The starting design was an antibody Fv, with its heavy chain marked H: and its light chain L:, modelled against the bacterial SseB protein N-terminal domain-containing protein. Residues were numbered sequentially along each chain. Every structure and outcome below was computed, not measured, and experiments might show something different.

Target sequence: MAAFIKQANTYFVALYPQSGGSGRINFYCADDYRLYVIFTEDAASSTNTFNAGTKTGVAYADIVHFPYYIDLARNEKPVNVTFNPDATPPRFVIHSNEPIGEGEM

Starting design: VH: QVQLQESGPGLVKPSETLSLTCAVSGYSISKFLYLGWIRQPPGKGLEWIGSIDFEGLTHYNPSLKSRVTISVDTSKNQFSLKLSSVTAADTAVYYCAGDPLEDDGSENWGQGTLVTVSS VL: QSVLTQPPSVSAAPGQKVTISCSGSSSNIGSRSVSWYQQLPGTAPKRLIYDSSKRPSGIPDRFSGSKSGTSATLGITGLQTGDEADYYCGTREPFDIVVFGGGTKLEIK

Co-folded model of the target and the binder:
């Protein structure tokens, strides 16, 4: 399974108005890649996955971090998704393209 | 080893609801990324009906979407198809299929079950 | 009428090669991964090609896939009588809607 970096072109957001609250962001990326980020109260008990046939990743994040993901998706152009299959568990990173100067900001 | 098996009535009357179940064995249904239904009228091509993902998000073929419901029963390790208001045009072999969360590019398909819509 | 267009049939002799075409649009083949499926008589379809050119484990390398623009191609070399089947291309419309081609019957004479 190969690592990749793909630019996210669009995203879809869903919030589930249930006890405890949960949500989801789908990042639709170049070359038909996608990452579904599932926001839950117990993200640490879940394992990131990647389906090579559909080029679809699933990652989990704590629901308290949902606003940070929304802020990144709304404010950064472009947003990228990076996958590292050799990490334990396999790691997705959602990031900007532009470097941020340390100590200059 | 993962196995999918369709079940349900082989004959349905026009205007009624076609109802099928896909039983999953050898694997937890909660470990599928997508679970889907595909049909094939006799002597014709494949038609995707719809899918439901691991979190319950559904997508349906636009030509069928007003009549289709796909749902999952994790306690029974099964998922289902309901197609309302059937006509003879809905006569087909119905397949269930699943893509695991982790996959090498292959898919799991059931054997298919023929459903005939006849008065 | 299928959104993805395939020839209704192709034929070739054992040992030869054949290609099967699949024509679509910018909203499907042009921007999405293509899969190919083999359906042997009386059986469920089996995925031969995913991500336009990749083979699942267990699929021999005499099956190949490619795409260019809004068209995709399945190539089969070293044809065997057991390759006689229907072949379908498949892809996604935007946001996970799945479409199939009309299918191509491969006859081995």
């Amino acid at each position: 399974m190969a690592a990749f970096i793909k630019q996210a072109n669009t995203y879809f957001v869903a919030l589930y108005p249930q006890s405890g609250g949960s949500g989801r962001i789908n990042f639709y990326c170049a070359d038909d890649y996608r990452l579904y980020v599932i926001f839950t109260e117990d993200a640490a008990s879940s394992t990131n996955t990647f389906n090579a046939g559909t080029k679809t990743g699933v990652a989990y994040a704590d629901i308290v971090h949902f606003p940070y993901y929304i802020d990144l998706a709304r404010n950064e152009k472009p947003v990228n998704v990076t996958f590292n299959p050799d990490a334990t568990p396999p790691r997705f990173v959602i990031h900007s393209n532009e470097p941020i100067g340390e100590g200059e900001m | 080893q993962v196995q999918l098996q369709e079940s349900g009535p082989g004959l349905v009357k026009p205007s009624e609801t076609l109802s099928l179940t896909c039983a999953v064995s050898g694997y937890s249904i909660s470990k599928f990324l997508y679970l889907g239904w595909i049909r094939q009228p006799p002597g014709k091509g494949l038609e995707w009906i719809g899918s439901i993902d691991f979190e319950g998000l559904t997508h349906y073929n636009p030509s069928l979407k007003s009549r289709v419901t796909i749902s999952v029963d994790t306690s029974k390790n099964q998922f289902s198809l309901k197609l309302s208001s059937v006509t003879a045009a809905d006569t087909a072999v119905y397949y269930c299929a699943g893509d695991p969360l982790e996959d090498d590019g292959s898919e799991n398909w059931g054997q298919g079950t023929l459903v005939t819509v006849s008065s | 009428q299928s959104v993805l267009t395939q020839p209704p049939s192709v034929s070739a002799a054992p040992g030869q090669k054949v290609t099967i075409s699949c024509s679509g649009s910018s909203s499907n083949i042009g921007s999405r991964s293509v899969s190919w499926y083999q359906q042997l008589p009386g059986t469920a379809p089996k995925r031969l090609i995913y991500d336009s050119s990749k083979r699942p484990s267990g699929i021999p390398d005499r099956f190949s896939g490619s795409k260019s623009g809004t068209s995709a191609t399945l190539g089969i070399t070293g044809l065997q009588t057991g390759d006689e089947a229907d072949y379908y291309c498949g892809t996604r419309e935007p946001f996970d809607i799945v479409v199939f081609g009309g299918g191509t019957k491969l006859e081995i004479k």

In the starting model, both chains lay across a strand-rich face of the target. The heavy chain supplied most of the nonpolar contact. H:Leu33 and H:Phe54 covered a patch that included target Tyr36, Ile38 and Val58, while H:Leu101 lay against target Thr49 and paired with target Asn51, backbone to backbone. The light chain relied more on charge: L:Asp51 faced target Lys55, L:Arg32 and L:Arg92 faced target Asp32, and L:Asp96 faced target Arg34. H:Asp53 formed a further salt bridge with target Arg24. Each step below was compared with the running best, which at the outset was this design.

### Step 1: H:p.Phe54Tyr

According to the prediction, the H:p.Phe54Tyr variant bound the target worse than the running best, which was retained. H:Phe54, in CDR-H2, had rested against target Tyr36, Ile38 and Val58. The tyrosine variant had no dependable modelled placement, so its new contacts cannot be described. Tyrosine keeps the aromatic ring but adds a polar hydroxyl, which may have suited this largely nonpolar patch poorly.

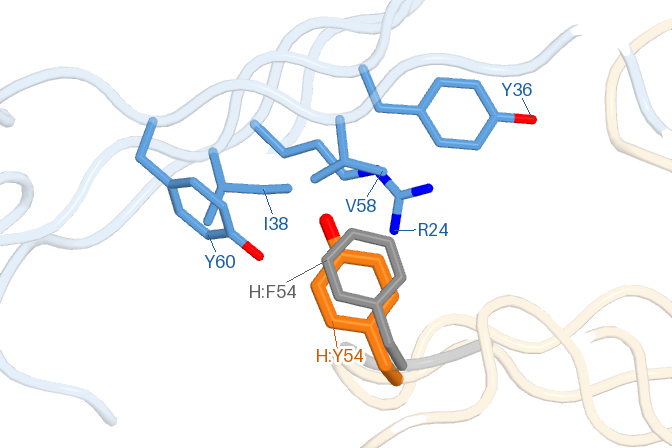
Close-up of H:p.Phe54Tyr with the old side chain in gray, the new one in orange, and target residues including Tyr36, Ile38 and Val58 in blue. In every panel, a dashed line is a polar contact in that particular model; the discussion ignores those that don't recur across predictions.

### Step 2: L:p.Asp96Gln

After L:p.Asp96Gln, the binder was predicted to bind about as before, and the running best was unchanged. L:Asp96, in CDR-L3, had made a salt bridge with target Arg34 and a hydrogen bond to target Tyr36. Glutamine kept only a hydrogen bond to Arg34. The neutral side chain could still satisfy the arginine in part, which may be why the lost charge cost little in the prediction.

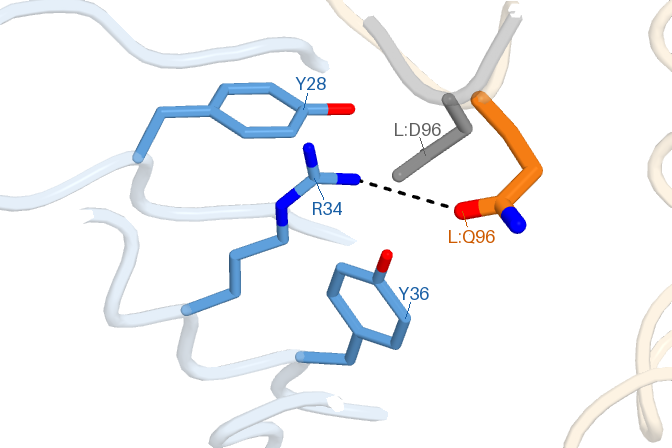
Close-up of L:p.Asp96Gln beside target Tyr28, Arg34 and Tyr36.

### Step 3: H:p.Leu57Gln

On a quick computed pass, H:p.Leu57Gln seemed binding-neutral, and the running best stood. H:Leu57, in CDR-H2, had lain against target Arg24. Glutamine kept that contact and added a hydrogen bond to the same arginine. The polar gain may simply have offset the loss of nonpolar surface.

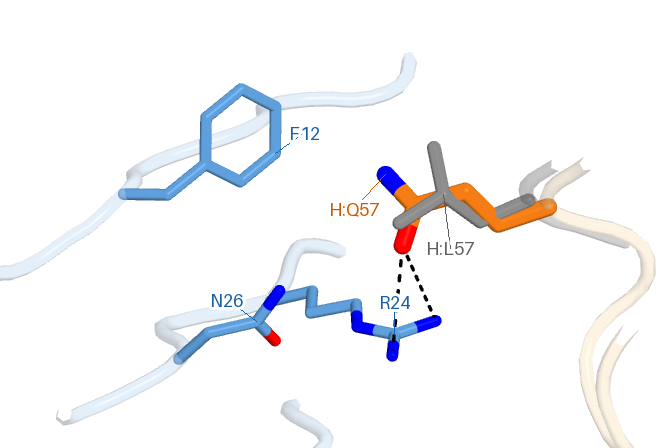
Close-up of H:p.Leu57Gln beside target Phe12, Arg24 and Asn26.

### Step 4: L:p.Asp51Phe

According to the prediction, the L:p.Asp51Phe variant bound the target far worse than the running best, which was kept. L:Asp51, in CDR-L2, had held target Lys55 through a salt bridge and close side-chain contact. With phenylalanine, the model gave no reliable placement to compare. The likely problem is that an uncharged aromatic ring cannot replace the negative charge facing this lysine.

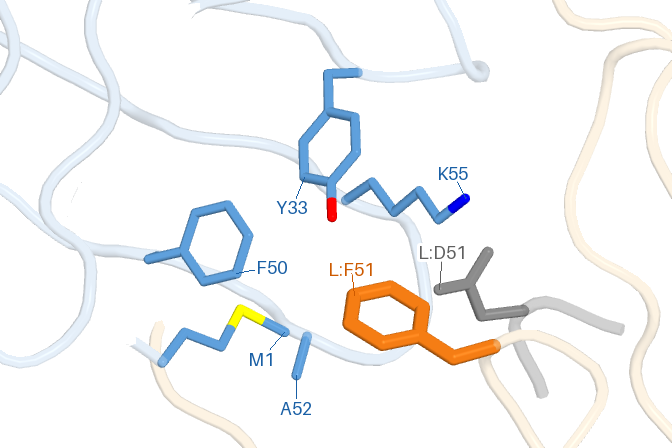
Close-up of L:p.Asp51Phe in the region of target Phe50, Ala52 and Lys55.

### Step 5: H:p.Leu101Trp

After H:p.Leu101Trp, the binder was predicted to bind more loosely, so the running best was retained. H:Leu101, in CDR-H3, had touched target Thr49 and shared a backbone-to-backbone hydrogen bond with target Asn51. Tryptophan still met Thr49 and reached target Val58, but the Asn51 bond was gone. Nearby, H:Leu33 exchanged its contact with target Tyr36 for one with Thr54, and H:Glu102 left Thr49. The larger side chain may have disturbed its surroundings more than its added contact repaid.

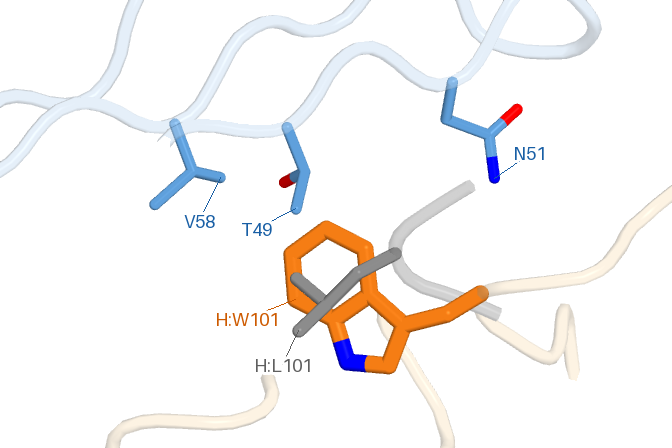
Close-up of H:p.Leu101Trp beside target Thr49, Asn51 and Val58.

### Step 6: L:p.Phe95Trp

On a quick computed pass, L:p.Phe95Trp seemed binding-neutral, and the running best did not change. L:Phe95, in CDR-L3, had sat against target Tyr28, whereas the tryptophan sat against target Phe12. One aromatic contact had taken the place of another, which fits the unchanged prediction.

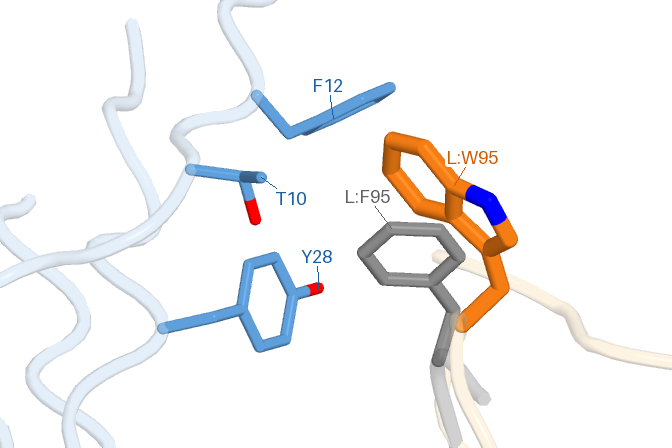
Close-up of L:p.Phe95Trp beside target Thr10, Phe12 and Tyr28.

### Step 7: H:p.Leu101Tyr

According to the prediction, the H:p.Leu101Tyr variant bound the target worse than the running best, which again stood. This was the CDR-H3 position already tested with tryptophan. The tyrosine's backbone still hydrogen-bonded to target Asn51, but its contact with target Thr49 was lost. As with tryptophan, H:Leu33 left target Tyr36 and H:Glu102 left Thr49, although L:Phe95 gained contact with target Phe12. Both aromatic replacements were bulkier than leucine, and size may be what this spot resists.

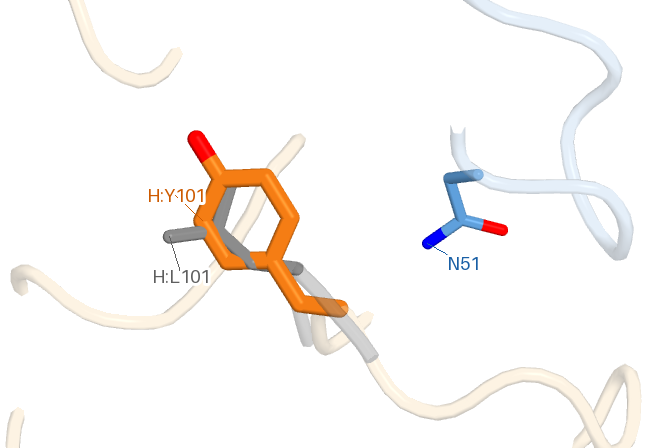
Close-up of H:p.Leu101Tyr at target Asn51, with the old binder laid onto the new pose.

### Step 8: H:p.Asp53Gln

After H:p.Asp53Gln, the binder was predicted to bind about as before, and the running best was kept. H:Asp53, in CDR-H2, had made a salt bridge with target Arg24. Glutamine replaced it with hydrogen bonds to Arg24 and target Tyr36, and also lay against Tyr36. H:Phe54 picked up contacts with Arg24 and target Tyr60, while L:Tyr50 lost one with Ala52. The new polar contacts may have made up for the missing charge.

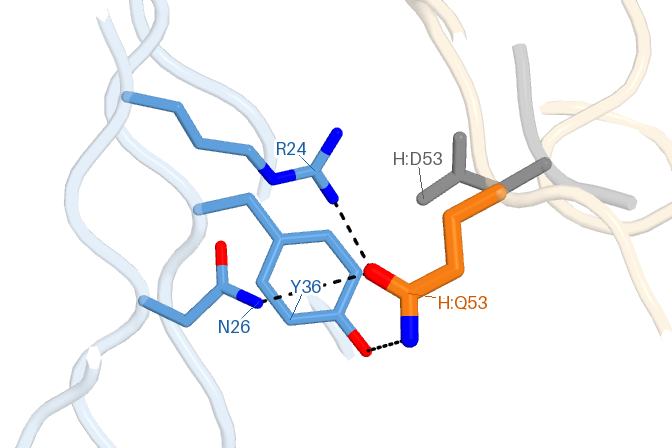
Close-up of H:p.Asp53Gln beside target Arg24, Asn26 and Tyr36.

### Step 9: H:p.Asp53Asn with L:p.Asp51Pro

On a quick computed pass, H:p.Asp53Asn and L:p.Asp51Pro together seemed to hurt binding badly, and the running best was retained. The two aspartates had formed salt bridges with target Arg24 and Lys55, respectively. Neither replacement had a trustworthy modelled placement. Both substitutions removed a negative charge facing a positive one, a plausible cause, but the pair cannot show how much each contributed.

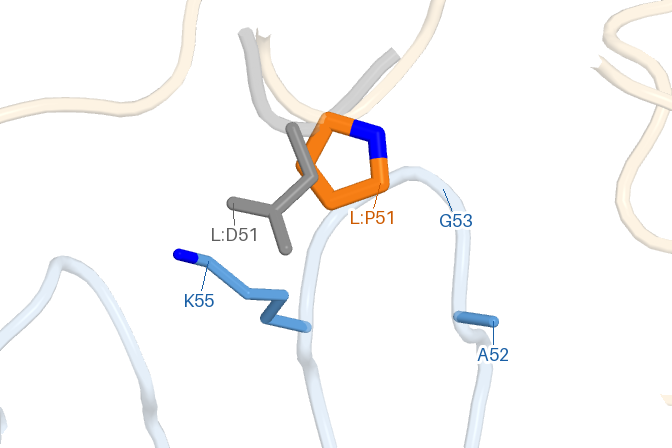
Close-up of L:p.Asp51Pro near target Ala52, Gly53 and Lys55, with the variant laid onto the earlier design's pose.

### Step 10: H:p.Leu33Ala with H:p.Phe54Arg

According to the prediction, the variant carrying H:p.Leu33Ala and H:p.Phe54Arg bound the target far worse than the running best, which was kept. H:Leu33, in CDR-H1, had covered target Tyr36, Asn51 and Thr56, next to the patch filled by H:Phe54. The model placed neither new side chain with confidence. Together the substitutions removed much nonpolar surface and introduced a charge, which probably suited this patch badly; their separate shares are unknown.

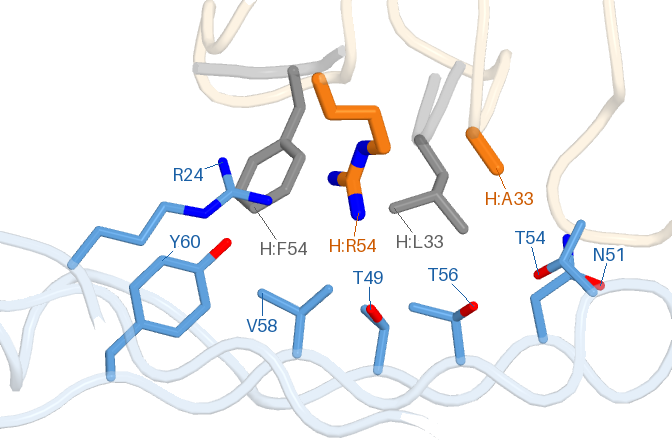
Close-up of H:p.Phe54Arg and H:p.Leu33Ala, with target residues including Arg24, Asn51, Thr56 and Val58.

### Step 11: L:p.Asp96Glu

After L:p.Asp96Glu, the binder was predicted to bind tighter, and this variant became the running best. The aspartate's salt bridge with target Arg34 and hydrogen bond to target Tyr36 were both preserved. Glutamate also hydrogen-bonded to target Tyr28 and lay against it. Glutamine, of similar length but neutral, had brought no predicted gain here, so reach combined with negative charge may be what helped.

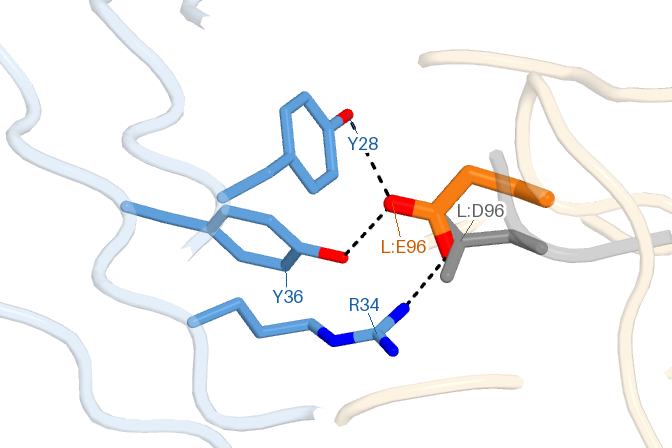
Close-up of L:p.Asp96Glu beside target Tyr28, Arg34 and Tyr36.

### Step 12: H:p.Glu55Asp with L:p.Arg32His

On a quick computed pass, H:p.Glu55Asp and L:p.Arg32His together seemed to help binding, and the pair was carried forward in the new running best. H:Glu55, in CDR-H2, had only rested against target Ile38; aspartate formed a salt bridge with target Arg24 and a hydrogen bond to target Tyr16. In CDR-L1, L:Arg32 had contacted target Asp32 while lying close to the like-charged Arg34. Histidine kept the Asp32 contact, with a hydrogen bond, and the crowding of like charges was no longer seen. L:Phe95 also gained contacts with target Thr10, Tyr28 and Arg34. Better-matched charges may explain the gain, but the two substitutions were not separated.

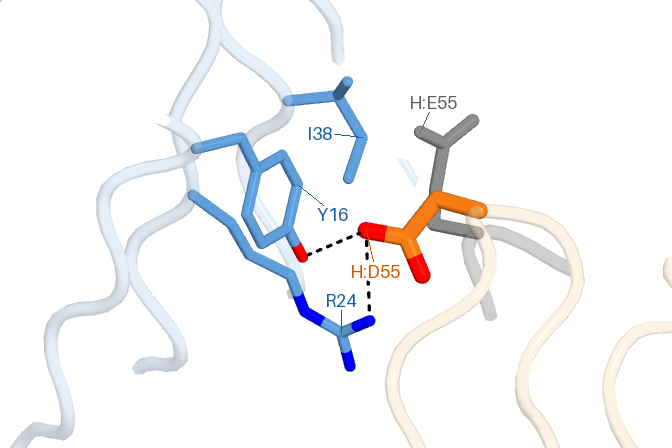
Close-up of H:p.Glu55Asp beside target Tyr16, Arg24 and Ile38.

### Step 13: H:p.Asp104Ser with L:p.Ser33Leu

According to the prediction, the variant carrying H:p.Asp104Ser and L:p.Ser33Leu bound the target no differently from the running best, which stayed in place. H:Asp104, in CDR-H3, had made only slight contact with target Gly53, and serine made no steady contact. L:Ser33, in CDR-L1, had hydrogen-bonded to target Lys55; leucine instead lay against Thr54 and Lys55, while its backbone kept the bond to target Asp32. Elsewhere, H:Leu101 lost its backbone pairing with Asn51, and H:Phe54 gained contact with Tyr60. These gains and losses may have cancelled out.

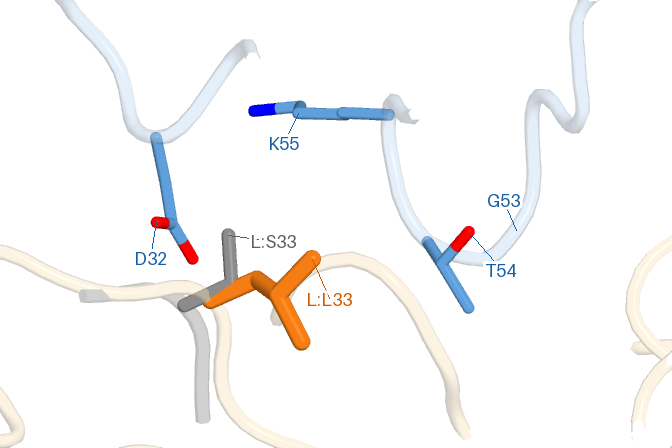
Close-up of L:p.Ser33Leu beside target Asp32, Gly53, Thr54 and Lys55.

### Step 14: L:p.Ser31Arg

After L:p.Ser31Arg, the binder was predicted to bind more loosely, and the running best was retained. L:Ser31, in CDR-L1, had made only marginal contact with target Asp32, and arginine did no more. The changes lay in CDR-L3: L:Arg92 lost its salt bridge with Asp32, and L:Phe95 exchanged Thr10 for Phe12 and lost its backbone bond to Arg34. The lost salt bridge is a likely contributor, as the new arginine formed none in its place.

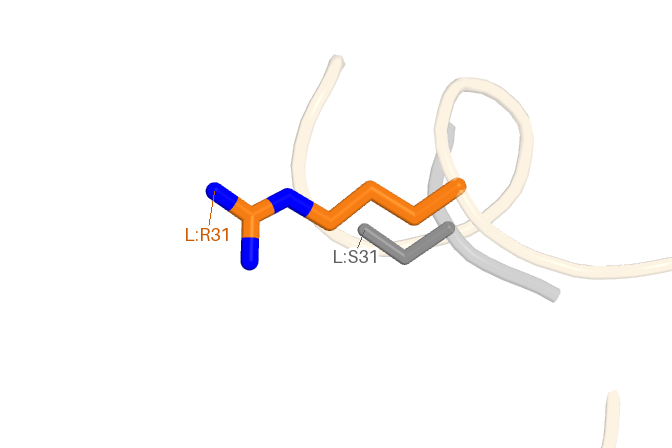
Close-up of L:p.Ser31Arg, with no target residue close enough to be drawn.

### Step 15: H:p.Asp103Ser

On a quick computed pass, H:p.Asp103Ser seemed to help binding, and it entered the running best. H:Asp103, in CDR-H3, had paired with target Ala52, backbone to backbone. Serine lost that bond and only grazed target residues 50 to 53. H:Tyr34 also let go of target Tyr36, while L:Tyr50 gained contact with Ala52. On balance these contacts do not explain the predicted improvement.

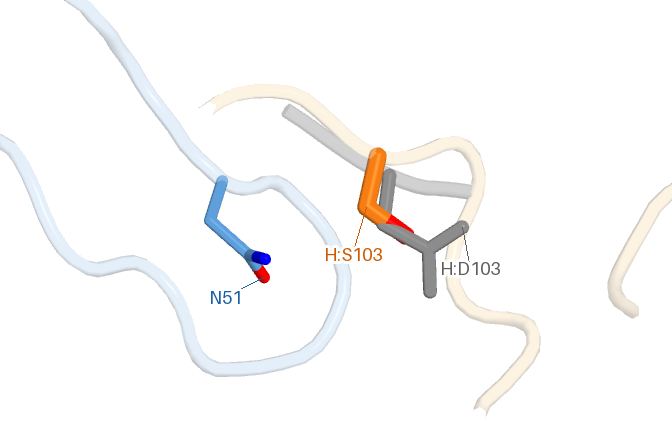
Close-up of H:p.Asp103Ser near target Asn51.

### Overall best design

The variant from step 15 was the best overall and was predicted to bind far better than the starting design. It carried H:p.Glu55Asp, H:p.Asp103Ser, L:p.Arg32His and L:p.Asp96Glu, and its interface was modelled with confidence.

Final design: VH: QVQLQESGPGLVKPSETLSLTCAVSGYSISKFLYLGWIRQPPGKGLEWIGSIDFDGLTHYNPSLKSRVTISVDTSKNQFSLKLSSVTAADTAVYYCAGDPLESDGSENWGQGTLVTVSS VL: QSVLTQPPSVSAAPGQKVTISCSGSSSNIGSHSVSWYQQLPGTAPKRLIYDSSKRPSGIPDRFSGSKSGTSATLGITGLQTGDEADYYCGTREPFEIVVFGGGTKLEIK

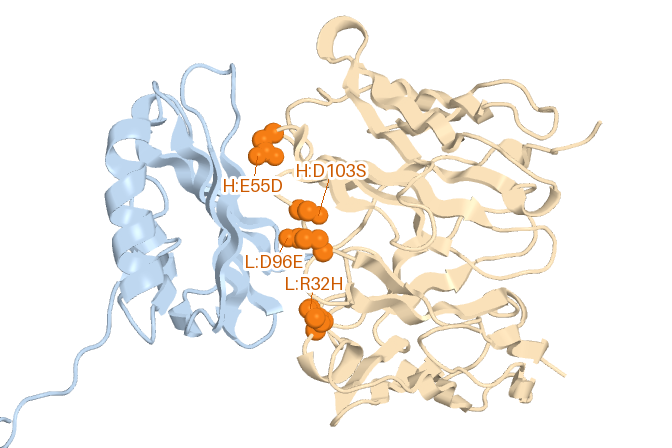
The whole final complex, with the target in pale blue, the binder in pale orange, and the side chains that differ from the start as orange spheres.

### What this target wants from a binder

The predictions favored a nonpolar heavy-chain core flanked by well-placed negative charges. At H:54, phenylalanine was preferred to tyrosine over target Ile38 and Val58. Arginine there fared badly only alongside H:p.Leu33Ala, so that result counsels caution about both positions without settling either. At H:101, leucine was favored over tryptophan and tyrosine, which argues against bulky aromatics beside Thr49 and Asn51.

The target's positive residues called for acidic partners, though not equally strictly. Aspartate at L:51, facing Lys55, looked most important: phenylalanine was predicted to be far worse, and proline did poorly in a paired change. At L:96, glutamate was favored for Arg34, Tyr28 and Tyr36, ahead of aspartate and glutamine. Around Arg24 there was more freedom, with glutamine tolerated at H:53 and H:57. Aspartate at H:55 and histidine at L:32 looked favorable as a pair, with their individual merits unresolved.

An aromatic side chain served at L:95, whether phenylalanine or tryptophan. Extra positive charge at L:31 was best avoided, since target Asp32 was already engaged by L:Arg92. Serine was favored over aspartate at H:103, for reasons the contacts leave open.